# Reshaping a helical minibinder against a Sulfolobus protein

A serine at the very end of the target chain marked this site, with the binder's first and third helices both reaching it. The target was a conserved protein from Sulfolobus acidocaldarius, possibly a single domain of it, and the binder had 65 residues. All structures and effects on binding here were computed, not measured, and may be mistaken.

Target sequence: MSILDQEEFQELNKYKGRLDVDVIRNILEMIEDDYRKSNNILSSAIYAYSENIQFVKQNKAFFDLLLKILQKYANKIGLENVSTLIITVLS

Starting binder: MSERFRRILARALAMVRALAAKNPEVKDEVEREYEEIAEELEEAETEEELEEIKERILEIFFRVA

The two are predicted to dock like this:
């Protein structure tokens, strides 16, 4: 039984080829590193977004979608698994 | 580029295998799919082949997650 909303990840697929995946991977790694200490996905995402604010502002719709996915799934399947899925879809 | 894409897919494949191992009802089926896809990934030579492998990995992920 799947707990993932496939439609949300299909929306991510619209960004394939349009974003620098290496920058996104670095931002996700920053979230992961902070989350190990904070155990708070929202505060960790805000931290990482603020450290990369120009790129985030330029791609606001994507990062809004990303935050929604992280908040929904990080505790359900693990943040590293969500990150791997996101990078796979965008590659 | 193909080498990076291949590494991303290998990580994703390992992830879906690990997720499936937590559910005995799908573990054996996914393990067989894993073996097939791992071979295809090693043999794939074109981006089109890697894209097909990506789609198969994602379909498994949405089934087991």

That serine, target S91, touched binder F5 and I8, while binder K54 hydrogen-bonded to its backbone. Binder L58 lay against target T88 and V89, binder R4 paired with target D22, and the binder's tail met the target's N-terminus.

## Step 1: Positions 15, 37 and 62

With M to S at position 15, I to L at position 37 and F to Y at position 62, predicted affinity increased greatly, and this became the baseline. Binder M15 had rested on target N81 and T84; serine kept T84 and hydrogen-bonded to N81, plausibly suiting that polar patch better. Binder Y62 retained the backbone hydrogen bond to target S2 and the packing against L4, Q6 and F9, while position 37 stayed off the interface. Binder L19 gained target I77 and N81, and binder A65 gained I77. No single swap could be credited.

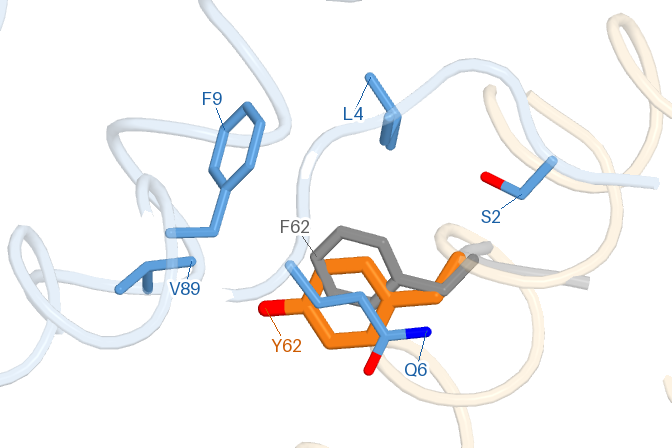
F to Y at position 62, with the old side chain gray, the new one orange, and target S2, L4, Q6, F9 and V89 blue. Throughout, dashed lines are the polar contacts of just the one model drawn; only those that persist from model to model count as bonds in the text.

## Step 2: Positions 16, 20 and 52

Swapping V to A at position 16, A to G at position 20 and E to R at position 52 left predicted affinity essentially unchanged, so the baseline stood. None of these residues held a stable contact with the target, before or after.

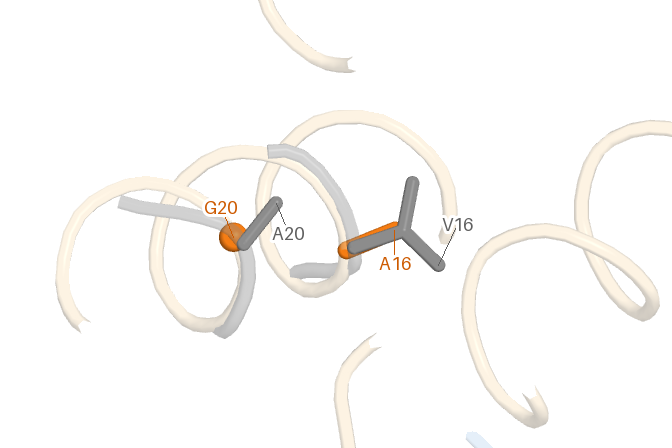
V to A at position 16 and A to G at position 20, with no target residue near enough to draw.

## Step 3: Positions 5, 23 and 39

F to L at position 5, N to I at position 23 and E to K at position 39 scored about level with the baseline and were not kept. Leucine touched target S91 as phenylalanine had, suggesting the ring was dispensable here. The other positions lay off the interface, and binder L19 lost touch with target I77.

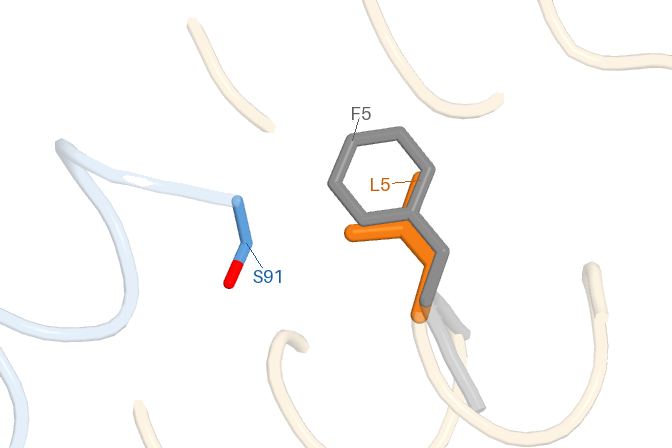
F to L at position 5, beside target S91.

## Step 4: Positions 5, 11 and 35

F to L at position 5, R to E at position 11 and E to R at position 35 were strongly disfavored by the calculation. Binder R11 had only grazed target T84, whereas E11 formed a salt bridge with target R25, which no longer sat near the like charge of binder R4. Binder L5 still met target S91, and position 35 made no steady contact. These seemingly helpful changes did not explain the loss.

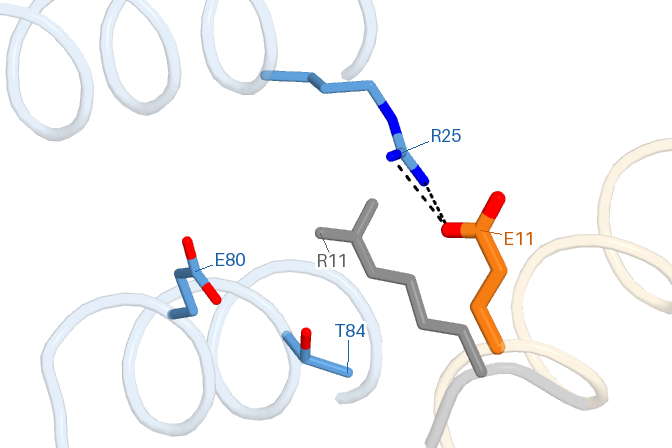
R to E at position 11, with target R25, E80 and T84.

## Step 5: Positions 4, 11 and 54

Together, R to I at position 4, R to H at position 11 and K to S at position 54 were predicted to destabilize the complex severely. The binder could no longer be placed reliably. Isoleucine could not replace the salt bridge to target D22, and serine was probably too short to reach the backbone of target V89 and S91 as lysine had.

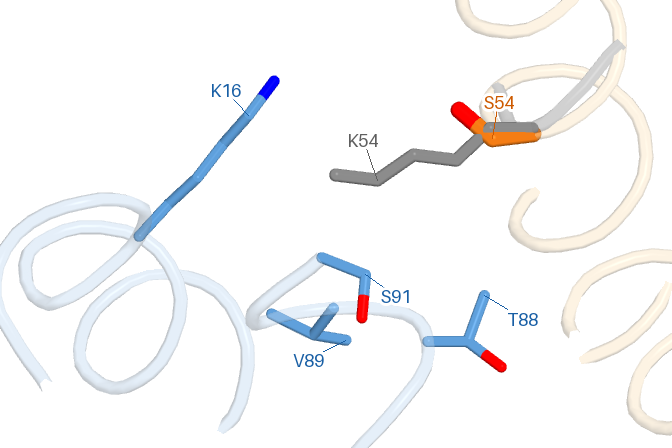
K to S at position 54, overlaid on the baseline pose, with target K16, T88, V89 and S91.

## Step 6: Positions 9, 19 and 65

After L to I at position 9, L to N at position 19 and A to E at position 65, predicted affinity decreased sharply and the docking became uncertain. Binder L9 had only brushed target T88, but L19 had covered target I77 and N81, and A65 had nestled against target L4 and I77. Polar groups may have been unwelcome beside those aliphatic side chains.

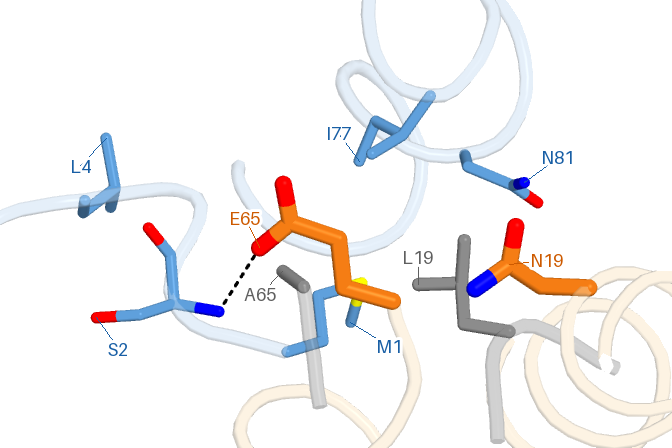
A to E at position 65 and L to N at position 19, with target M1, S2, L4, I77 and N81.

## Step 7: Positions 14, 23 and 52

A to S at position 14, N to I at position 23 and E to R at position 52 scored above the baseline and were carried forward. These residues, in the first helix, a loop and the third helix respectively, had no persistent target contact in either form, so the contacts offered no explanation.

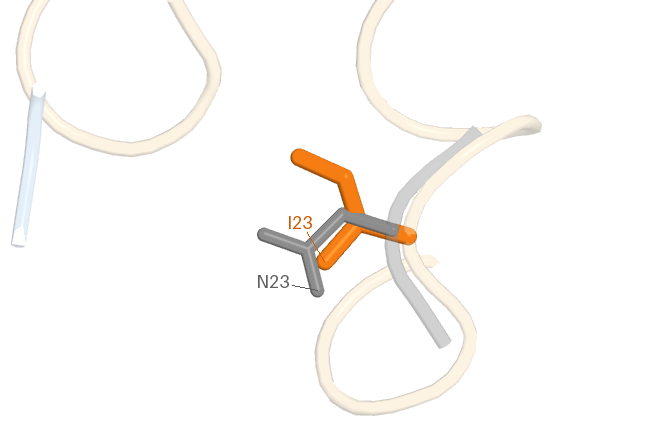
N to I at position 23, with no target residue close enough to show.

## Step 8: Positions 5, 16 and 39

Combining F to L at position 5, V to A at position 16 and E to K at position 39 made the design far less likely to bind, by the model. Position 5 still touched target S91, and the others stayed off the interface. Each swap had been tolerated in other company, so context seemed to matter in a way the contacts did not reveal.

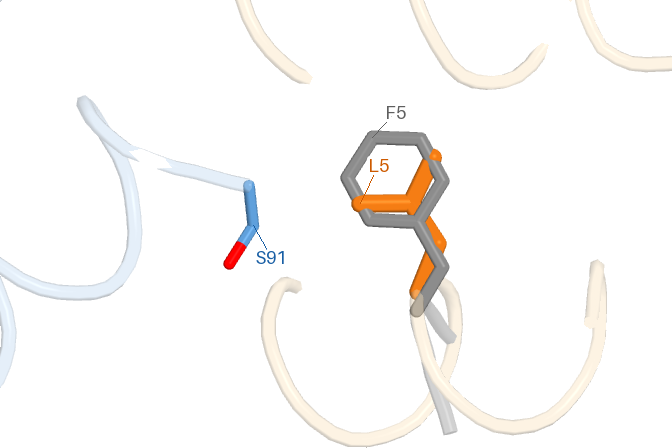
F to L at position 5, next to target S91.

## Step 9: Positions 16, 18 and 39

The calculation heavily disfavored V to A at position 16, A to N at position 18 and E to K at position 39. None engaged the target steadily, before or after. An effect on the binder's own fold was conceivable, but the interface gave no answer.

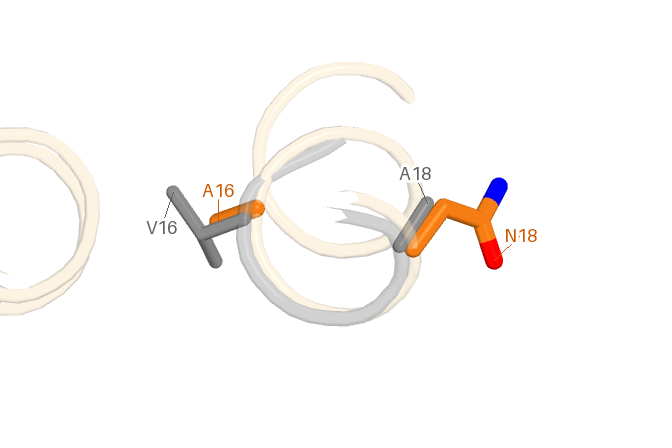
V to A at position 16 and A to N at position 18, with no target residue within drawing range.

## Step 10: Positions 4, 12 and 15

R to L at position 4, A to G at position 12 and S to E at position 15 scored far below the baseline, with no dependable binding geometry. Leucine removed the charge that had paired with target D22, and glycine removed the methyl resting on target T88. Glutamate may also have fitted poorly where serine had hydrogen-bonded to target N81.

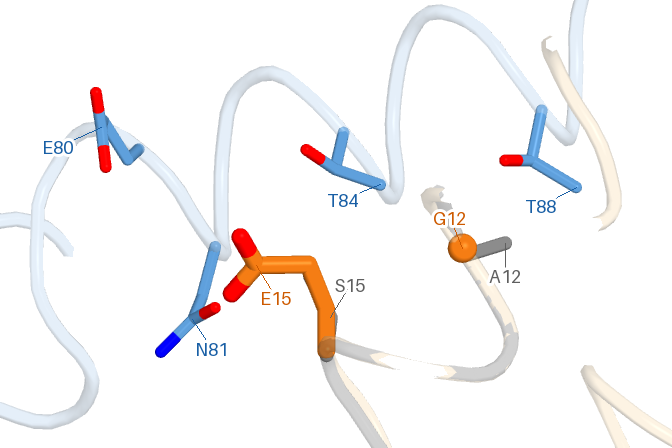
S to E at position 15 and A to G at position 12, overlaid on the baseline pose, with target E80, N81, T84 and T88.

## Step 11: Positions 4, 8 and 62

With R to Y at position 4, I to S at position 8 and Y to L at position 62, predicted affinity fell steeply and no clear arrangement emerged. The old side chains had supplied, respectively, the salt bridge to target D22, packing against I87 and S91, and a ring against L4, Q6 and F9. Both ends of the interface probably suffered.

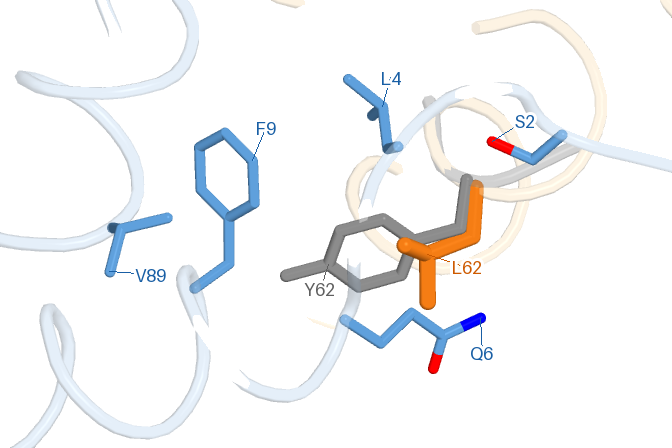
Y to L at position 62, overlaid on the baseline pose, with target S2, L4, Q6, F9 and V89.

## Step 12: Positions 1, 39 and 51

M to S at position 1, E to K at position 39 and E to A at position 51 were predicted to stabilize the complex and entered the baseline. Alanine gave up the salt bridge from binder E51 to target K16, binder L19 lost target I77, and positions 1 and 39 made no lasting contact. The gain was unexplained, but that salt bridge was evidently dispensable in the model.

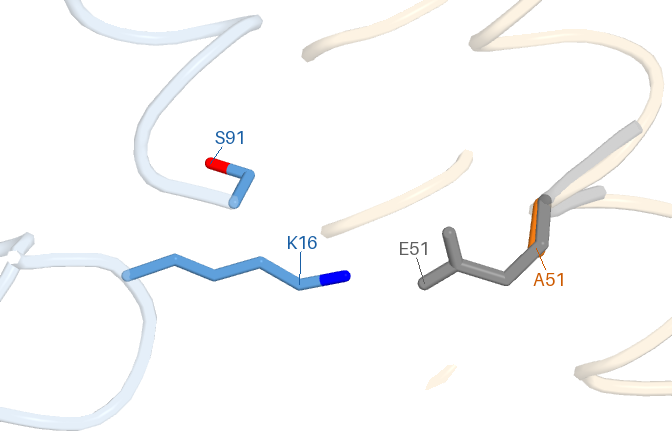
E to A at position 51, with target K16 and S91.

## Step 13: Positions 4, 5 and 58

R to K at position 4, F to T at position 5 and L to Q at position 58 greatly decreased predicted affinity, leaving the binder's placement unresolved. Lysine preserved the charge that had faced target D22, but threonine offered target S91 less surface. Glutamine put an amide where leucine had covered target T88 and V89, a plausible liability that this step did not isolate.

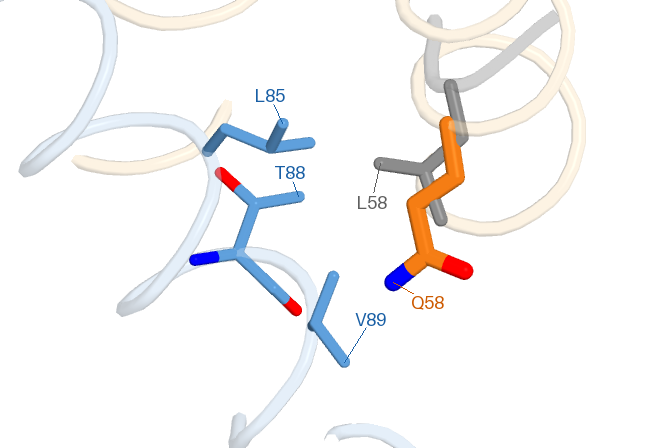
L to Q at position 58, with target L85, T88 and V89.

## Step 14: Positions 19, 54 and 64

A design carrying L to Y at position 19, K to E at position 54 and V to Y at position 64 was much less likely to bind, by the model, which found no convincing fit. Glutamate might have complemented target K16, but could not donate lysine's hydrogen bonds to the backbone of target V89 and S91. The tyrosines added bulk where binder L19 had met target N81 and where binder V64 had lacked a steady partner.

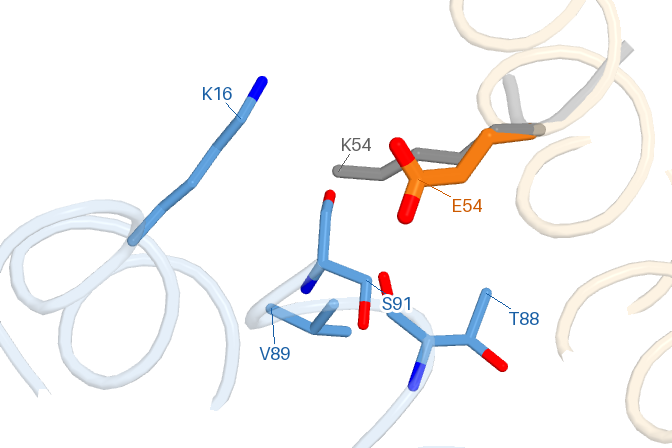
K to E at position 54, overlaid on the baseline pose, with target K16, T88, V89 and S91.

## Step 15: Positions 54, 62 and 65

K to Q at position 54, Y to N at position 62 and A to K at position 65 were strongly disfavored by the calculation, and the orientation became doubtful. The binder lost its amine at the target's C-terminus and its ring against target L4 and F9. It also gained a charge where alanine had touched target L4 and I77. Any of these could have contributed.

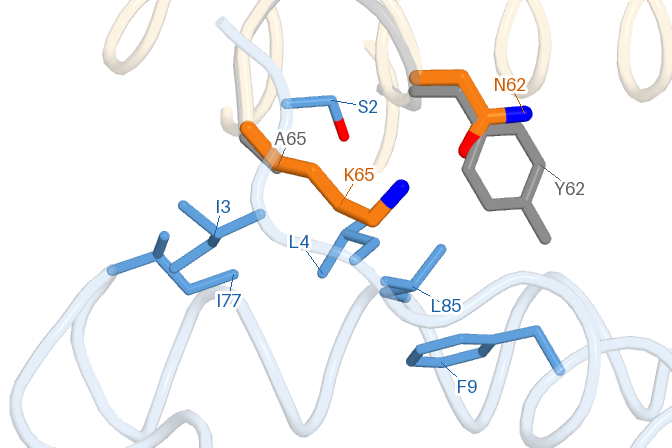
A to K at position 65 and Y to N at position 62, overlaid on the baseline pose, with target S2, I3, L4, F9, I77 and L85.

## Step 16: Positions 54, 61 and 62

Swapping K to N at position 54, F to Y at position 61 and Y to W at position 62 was predicted to destabilize the complex greatly, and gave no trustworthy structure. Asparagine probably lacked the reach for the target's terminal backbone. An added hydroxyl near target L85, or a larger ring against target L4 and F9, may have compounded that.

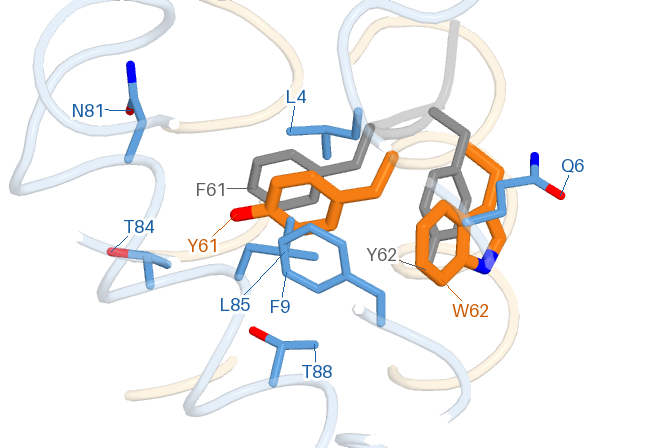
Y to W at position 62 and F to Y at position 61, with target L4, Q6, F9, N81, T84, L85 and T88.

## Step 17: Positions 4, 54 and 62

R to Q at position 4, K to N at position 54 and Y to D at position 62 scored far below the baseline, without a settled binding mode. The swaps removed the charges facing target D22 and the C-terminus, and replaced the ring on target L4 and F9 with a carboxylate, presumably a poor partner for that greasy patch.

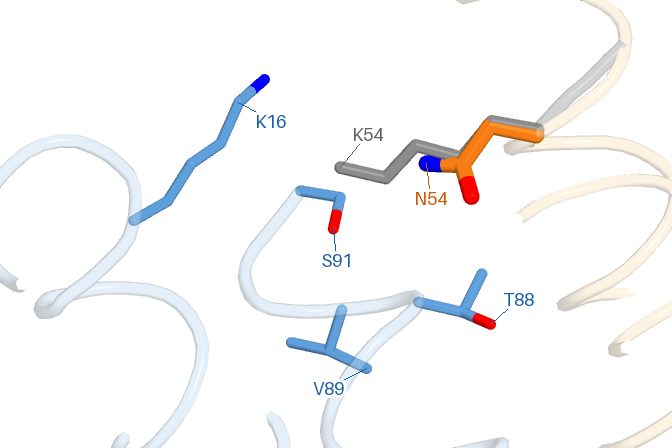
K to N at position 54, overlaid on the baseline pose, with target K16, T88, V89 and S91.

## What the predictions favored

The best design came from step 12 and carried the swaps of steps 1, 7 and 12. It scored far above the start, with a confidently modelled interface.

Final binder: SSERFRRILARALSSVRALAAKIPEVKDEVEREYEELAKELEEAETEEELARIKERILEIFYRVA

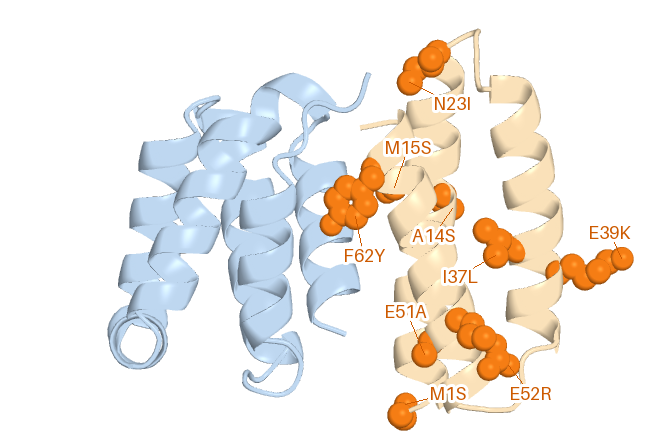
The final complex, with the target pale blue, the binder pale orange and side chains that differ from the start as orange spheres.

Because swaps always came in groups, the preferences at single positions remained inferences. Along the binder's first helix, the predictions favored arginine at position 4 for target D22, hydrophobic side chains at 5 and 8 around target S91, alanine at 12 against target T88, and a small hydrogen-bonding residue at 15, with leucine at 19, for target N81.

From the third helix onward, they favored a long, positive hydrogen-bond donor at 54 for the backbone of target V89 and S91, leucine at 58 over target T88 and V89, phenylalanine at 61 on target L85, and tyrosine at 62 against target L4 and F9. A small residue suited position 65, whose backbone bonded to that of target I3.

Combinations that replaced binder R4, shortened K54 or reversed its charge, removed the ring at 62, or put polar side chains at 19, 58 or 65 were the ones to avoid. Salt bridges alone were a poor guide: predicted affinity fell in a design that gained one to target R25 and rose in a design that lost one to target K16.